# Designing a minibinder for a response regulatory domain

Our target is a response regulatory domain-containing protein from Bacteroidota.

Target sequence: MKTIKNMTLIDDDDIFVFLTKKAIESTSLVELIRVFGNGLDAINFLKEHREDLNALPEIILLDLSMPIMDGWQFLDQFTTLAPKIDKKITIYICSSSISPSDVELAKKNNLVSDYIIKPITKEKLIDLLKNIIEEI

Starting binder: QESLEERIEEFGEEDLKKLFKKAKKKYPDEKELAKKFKEYLGIFFYNPDPEGDDEFYEAVVKLFKKRR

Modelled complex:
């Protein structure tokens, strides 16, 4: 059975992270889950390991509201970095914001595959994981 | 449909205790805690019946209060 080897959660809400990790683990579809509590730690990791394709995620769940570097600032940095990485990294925004401007900005960003309003259900999580598995 | 005991076993009792402790620390008000904890349970145990979430929450609360 084909699996996702590496998934990254970028979110400062430790309760949401705990639940999302638990839900992902229950699917058996993901081998490794890495967590960052802000965009800065996440982008620095990606820059440091940009040539280590096994360390890089296939999928990122990205929160918008975070300390230090928020989700939009992360996306700005990632836009510069993505052309230098020889691996497709799929980004889903997962946010509590129902703001039409946030949703519209996400739709205009070609690095963002979808905007998911929190909470993400286990059913939705399985769906997006299976879509990624089908592409790889 | 899973029983309440089956749901507790599937999630794992230790992980359920961790979730409850995390939620209680963040939401010390009992009304807000009950609301938020049920929302968290709904993430993991998709349940189209809100009354089922209430039953599960009450079972979890009784479990942890009884073990004090």

Every structure and outcome we discuss is a computational prediction, not a laboratory measurement.

## p.Asp15Ile

With p.Asp15Ile, predicted engagement of the target wanes, so the starting binder remains the current lead. Asp15, on the binder's second helix, rests against target Phe18 and forms a salt bridge with target Lys22. Isoleucine cannot pair with that charge, which may be why no reliable bound arrangement emerges.

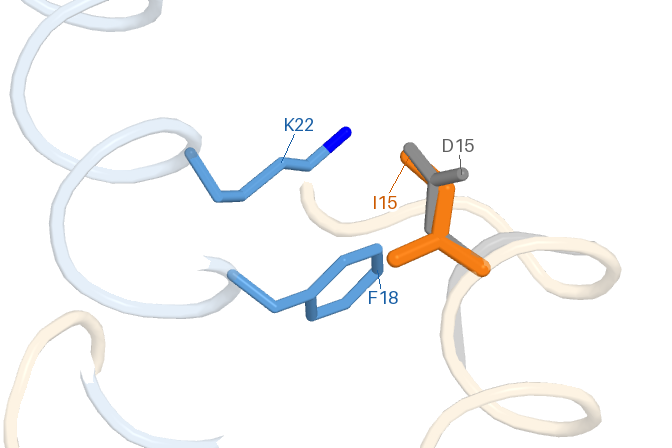
Here p.Asp15Ile is overlaid on the earlier pose, with the old side chain gray, the new one orange, and target Phe18 and Lys22 blue. The close-ups each come from a single predicted structure, whose polar contacts are dashed; the text counts only contacts that most of the models share.

## p.Phe11Gly

The mutation p.Phe11Gly is flagged for lower predicted affinity, and we drop it. Phe11, on the binder's first helix, lies against target Phe18, Leu19 and Lys22, with a backbone hydrogen bond to that lysine. The glycine design cannot be placed confidently. Presumably it misses the ring's nonpolar surface, and glycine may also loosen the helix.

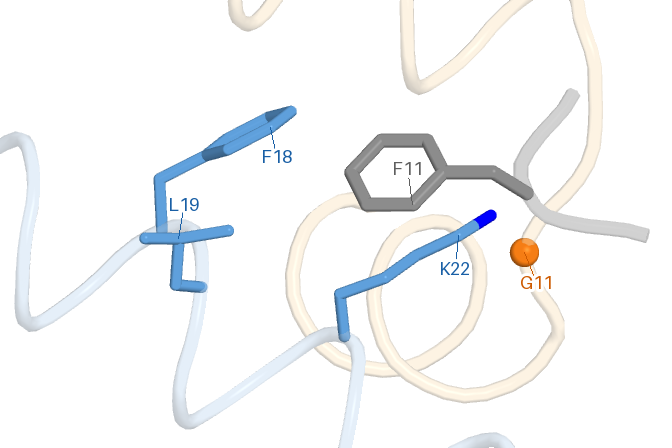
We see p.Phe11Gly on the earlier pose, beside target Phe18, Leu19 and Lys22.

## p.Leu19Ile

According to the model, binding after p.Leu19Ile moves neither up nor down appreciably, so leucine stays. This second-helix position keeps its contacts with target Phe18 and Leu19 and adds target Ile15. Elsewhere, binder Tyr40 and Phe44 gain contacts, while binder Phe11 and Lys22 lose target Phe18, and binder Ile43 loses target Pro119. The branched isomer seems simply to redistribute the packing.

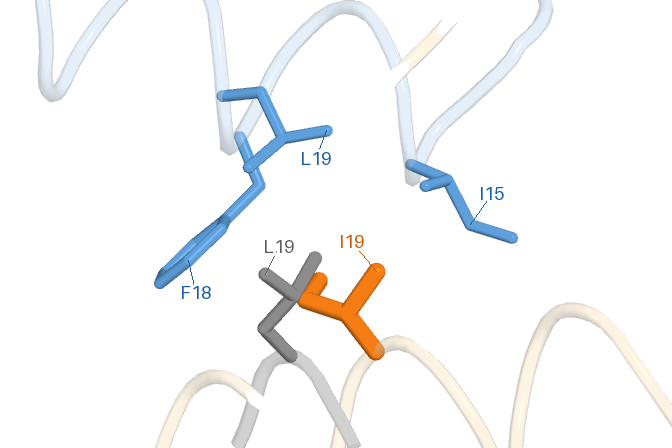
This is p.Leu19Ile with target Ile15, Phe18 and Leu19.

## p.Tyr40Val

The p.Tyr40Val design has a predicted affinity similar to the current lead's, and we keep tyrosine. Tyr40, on the binder's third helix, touches target Ile15 and Leu19, whereas valine reaches only the leucine. Binder Lys22 also loses target Ile15, but binder Phe44 picks up target Leu19, perhaps compensating.

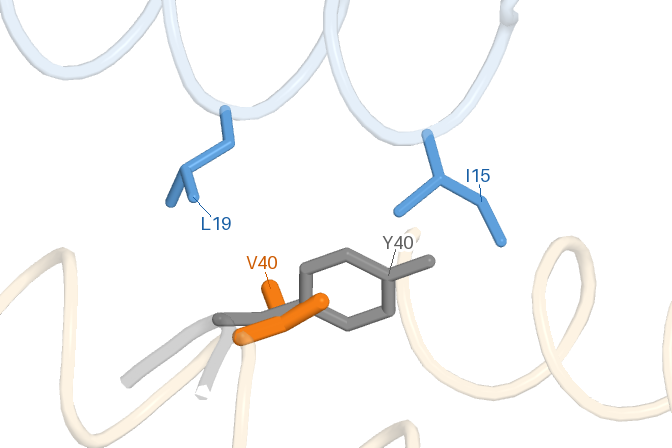
Target Ile15 and Leu19 appear beside p.Tyr40Val.

## p.Phe11Gln

Modelled engagement weakens with p.Phe11Gln, and the current lead stands. Glutamine puts a polar amide where the ring meets target Phe18, Leu19 and Lys22, and no dependable pose results. Apparently, having a sizeable side chain here is not enough.

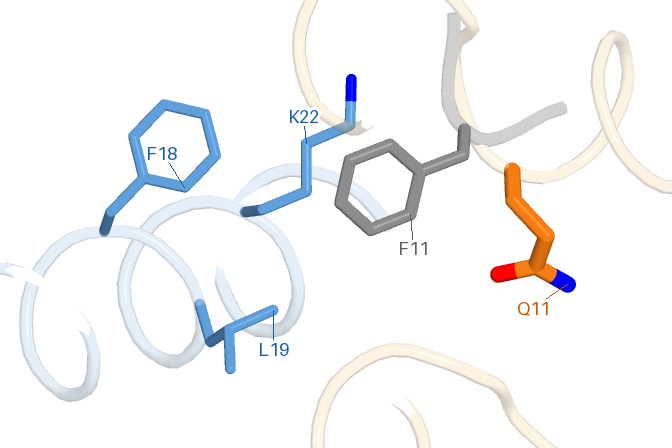
Here p.Phe11Gln is laid over the earlier pose, near target Phe18, Leu19 and Lys22.

## p.Ala23Glu

For p.Ala23Glu, the prediction flags a steep fall in affinity, so alanine stays. Ala23, on the binder's second helix, only grazes target Ile15, and the glutamate design has no trustworthy placement. A larger, negative side chain plausibly fits badly beside that hydrophobic residue and the acidic target Asp14.

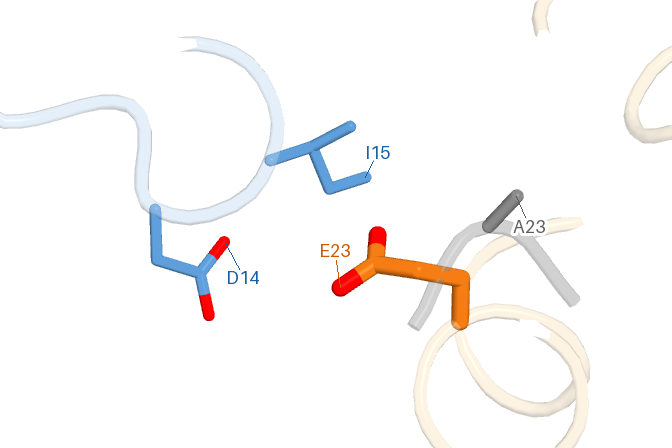
The earlier pose carries p.Ala23Glu, with target Asp14 and Ile15 drawn.

## p.Phe11Lys

In the model, p.Phe11Lys moves binding sharply downward, and we discard it. The ring's contacts with target Phe18, Leu19 and Lys22 give way to an uncertain pose. Burying a charge on this patch is probably costly, and the target lysine may repel it.

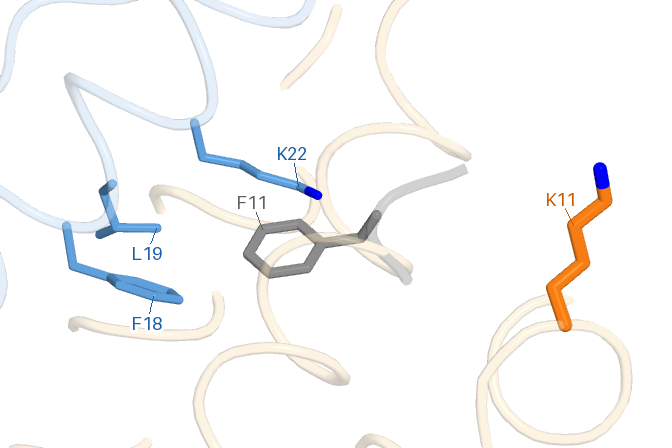
We see p.Phe11Lys superimposed on the earlier pose, by target Phe18, Leu19 and Lys22.

## p.Asp15Asn

The p.Asp15Asn design has lower computed affinity than the current lead and is set aside. Asparagine keeps roughly the shape of aspartate but cannot form the salt bridge to target Lys22, and no convincing complex appears. Together with the isoleucine result, this suggests that the negative charge itself matters.

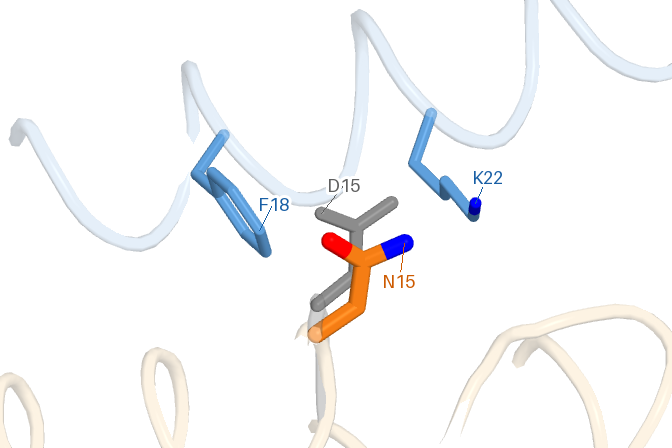
Target Phe18 and Lys22 accompany p.Asp15Asn, overlaid on the earlier pose.

## p.Lys26Trp

Predicted engagement falls off heavily with p.Lys26Trp, so lysine remains. Lys26, on the binder's second helix, forms a salt bridge with target Asp13 and leans on target Ile15. Tryptophan leaves the pose unresolved, possibly because it removes the charge and brings a rigid ring to an acidic edge.

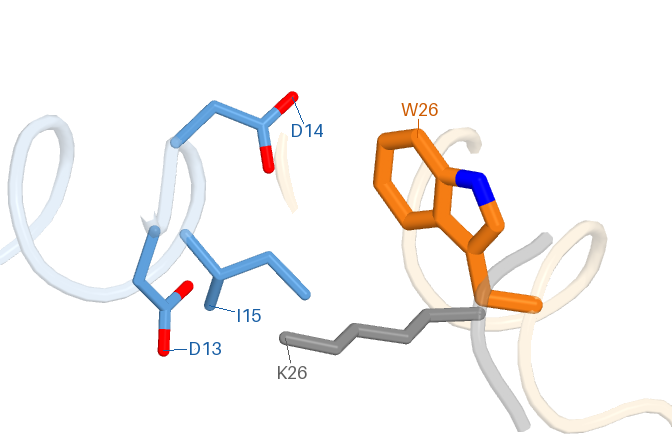
This is p.Lys26Trp on the earlier pose, near target Asp13, Asp14 and Ile15.

## p.Lys22Ala

The mutation p.Lys22Ala is flagged for a drop in expected affinity and is not kept. Lys22 on the binder's second helix pairs with the charge of target Asp14 and lies along target Ile15 and Phe18. With alanine, the placement is uncertain, and I would infer that a lone methyl group is too small here.

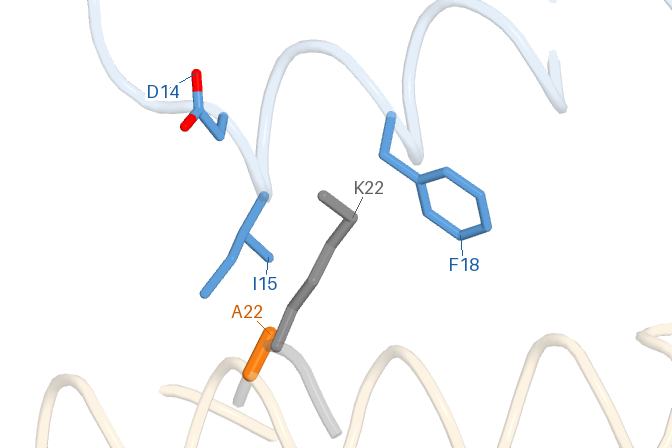
Here p.Lys22Ala appears with target Asp14, Ile15 and Phe18.

## p.Lys22Leu

Modelled binding after p.Lys22Leu stays about level, leaving the current lead in place. Leucine gives up the salt bridge and merely brushes target Asp14 and Ile15. So the charge appears dispensable, although these faint contacts do not explain why leucine fares better than alanine.

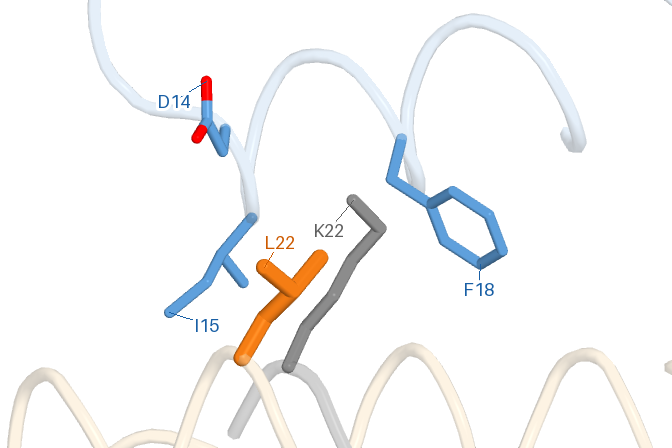
We see p.Lys22Leu beside target Asp14, Ile15 and Phe18.

## p.Phe11Glu

The p.Phe11Glu design has far lower predicted affinity, and phenylalanine stays. You might expect glutamate to pair with target Lys22, yet no reliable pose emerges. Either charge fares far worse than the ring, which suggests that covering target Phe18 and Leu19 with nonpolar surface is this position's main job.

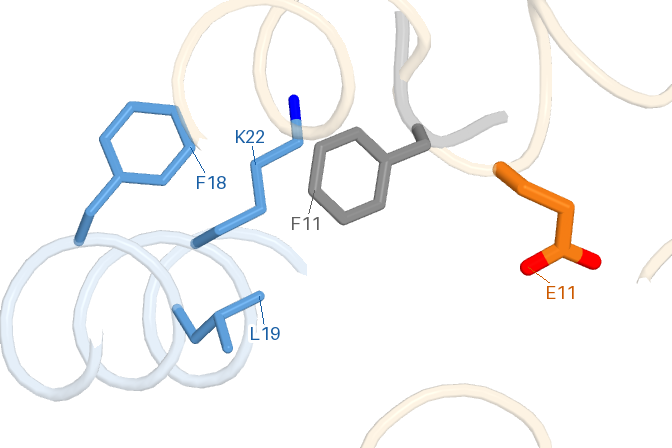
Here p.Phe11Glu is overlaid on the earlier pose, with target Phe18, Leu19 and Lys22.

## p.Ile43Ala

With p.Ile43Ala, predicted engagement strengthens, and this design becomes the current lead. On the binder's third helix, alanine preserves both the contact with target Pro119 and the backbone-to-backbone hydrogen bond with target Lys122.

The contact changes lie on the second helix. Binder Leu19 and Ala23 now settle against target Ile15, and binder Lys18 leaves target Phe18. Binder Lys22 shifts its packing from target Ile15 and Phe18 to target Asp14. The smaller side chain may let the whole binder seat itself differently.

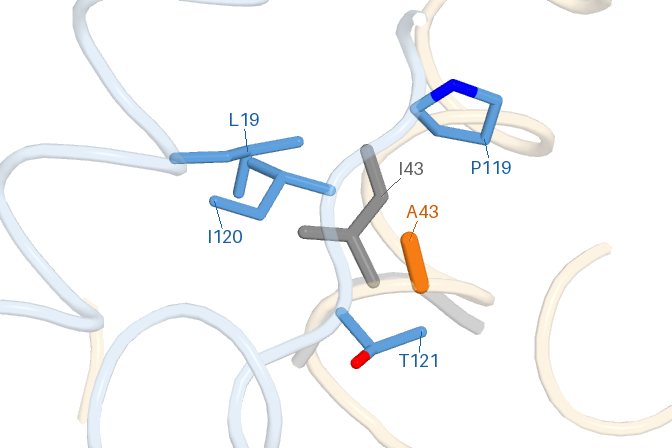
This is p.Ile43Ala with target Leu19, Pro119, Ile120 and Thr121.

## p.Lys22Arg

For p.Lys22Arg, the prediction flags higher affinity, so we carry it forward with p.Ile43Ala. By this point binder Lys22 simply rests against target Asp14, whereas arginine forms a salt bridge there. Its longer reach and broad guanidinium group probably suit the spacing. Binder Phe44 also gains a contact with target Thr121.

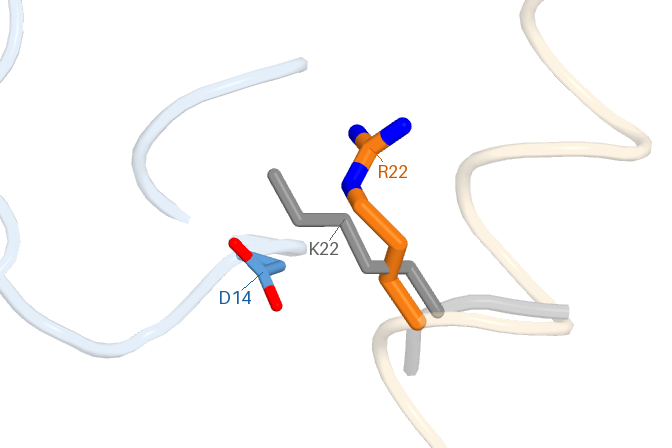
Target Asp14 is drawn beside p.Lys22Arg.

## p.Lys36Leu

According to the model, p.Lys36Leu sends binding far below the current lead, and we leave it behind. Lys36, on the binder's third helix, hardly reaches target Ile15, yet the leucine design has no dependable pose. That slight contact does not explain so large a loss.

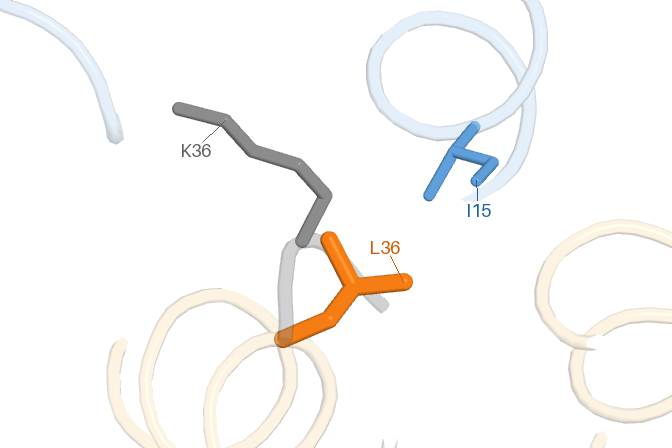
We see p.Lys36Leu near target Ile15.

## p.Phe44Leu

The p.Phe44Leu design has much higher predicted affinity and becomes the current lead, keeping both earlier substitutions. Just before this mutation, Phe44 on the binder's third helix touches target Phe16, Leu19, Thr20, Ala23, Ile120, Thr121 and Lys122, between a helix and a loop. Leucine retains target Leu19, Thr20, Ala23 and Ile120.

Meanwhile, binder Tyr40 trades target Leu19 for target Lys118, and binder Phe45 takes up target Leu19. A smaller hydrophobic side chain may fit this groove more comfortably and let its neighbors rearrange, even though it touches less of the target itself.

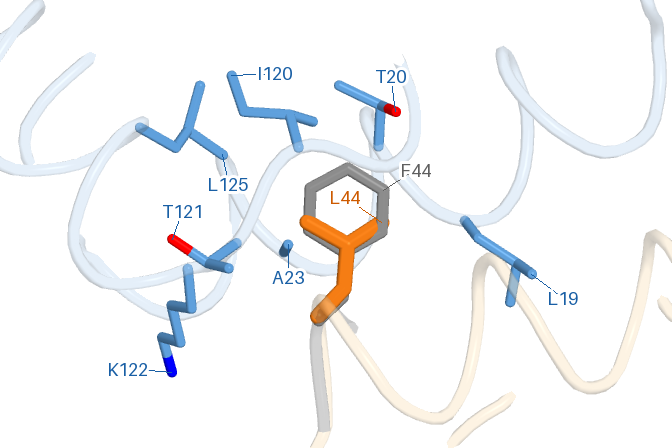
Here p.Phe44Leu sits among target Leu19, Thr20, Ala23, Ile120, Thr121, Lys122 and Leu125.

## p.Asn47Gly

Computed engagement wanes with p.Asn47Gly, so asparagine stays. Neither residue makes a lasting target contact from this binder loop, so the interface offers no explanation. Added backbone flexibility is one possibility.

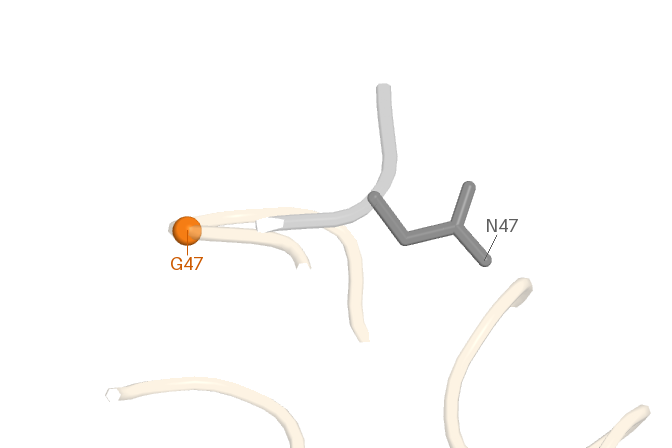
This is p.Asn47Gly, with the old binder laid onto the new pose and no target residue close enough to draw.

## p.Gln1Pro

For p.Gln1Pro, the prediction flags little change in affinity, and we keep glutamine. Neither residue holds a steady contact with the target, consistent with an amino terminus that contributes little.

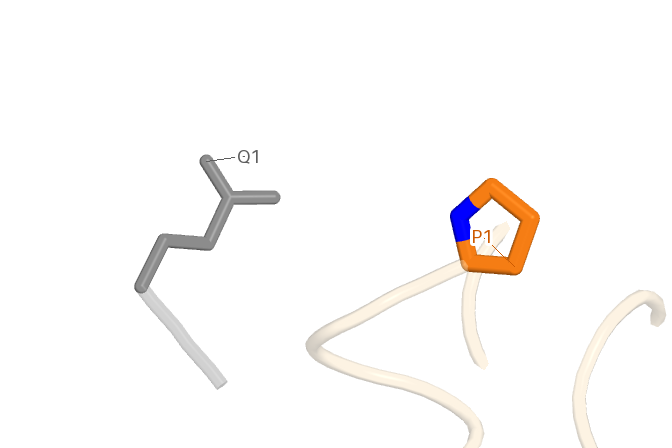
We see p.Gln1Pro, with the old binder overlaid on the new pose and no target residue nearby.

## p.Lys22Arg/p.Ile43Ala/p.Phe44Leu

Our best design combines these mutations. It is predicted to bind far better than the starting binder, through a confidently modelled interface.

Final sequence: QESLEERIEEFGEEDLKKLFKRAKKKYPDEKELAKKFKEYLGALFYNPDPEGDDEFYEAVVKLFKKRR

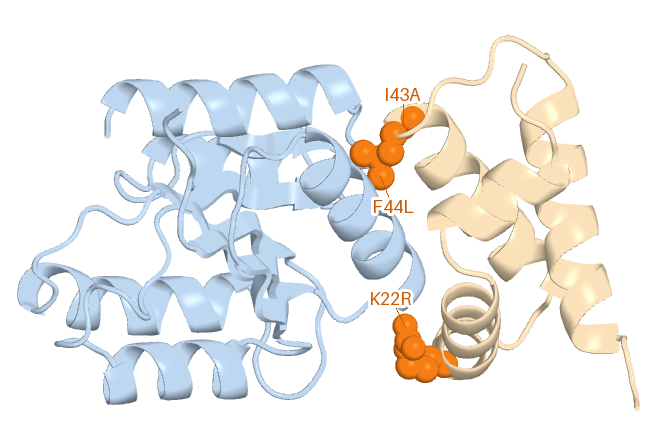
The whole complex shows the target in pale blue and the binder in pale orange, with p.Lys22Arg/p.Ile43Ala/p.Phe44Leu as orange spheres.

So what does this target want? The predictions favor nonpolar cover for target Ile15, Phe18 and Leu19, supplied by binder residues including Phe11, Leu19, Phe37 and Tyr40. Toward the target's Pro119 loop, they favor modest size: alanine at binder position 43, which keeps its backbone hydrogen bond, and leucine at 44.

Around that core, they favor complementary charges. Binder Arg22 and Lys26 face the target's acidic stretch from Asp12 to Asp14, and aspartate is preferred at binder position 15. Of these, only Lys26 shows a salt bridge in the final model, now with target Asp12, so treat the exact pairings cautiously.

Finally, the predictions argue against glycine, polar or charged replacements for binder Phe11, and against neutralizing binder Asp15. They also disfavor alanine at binder position 22, glutamate at 23, tryptophan at 26, leucine at 36 and glycine at 47.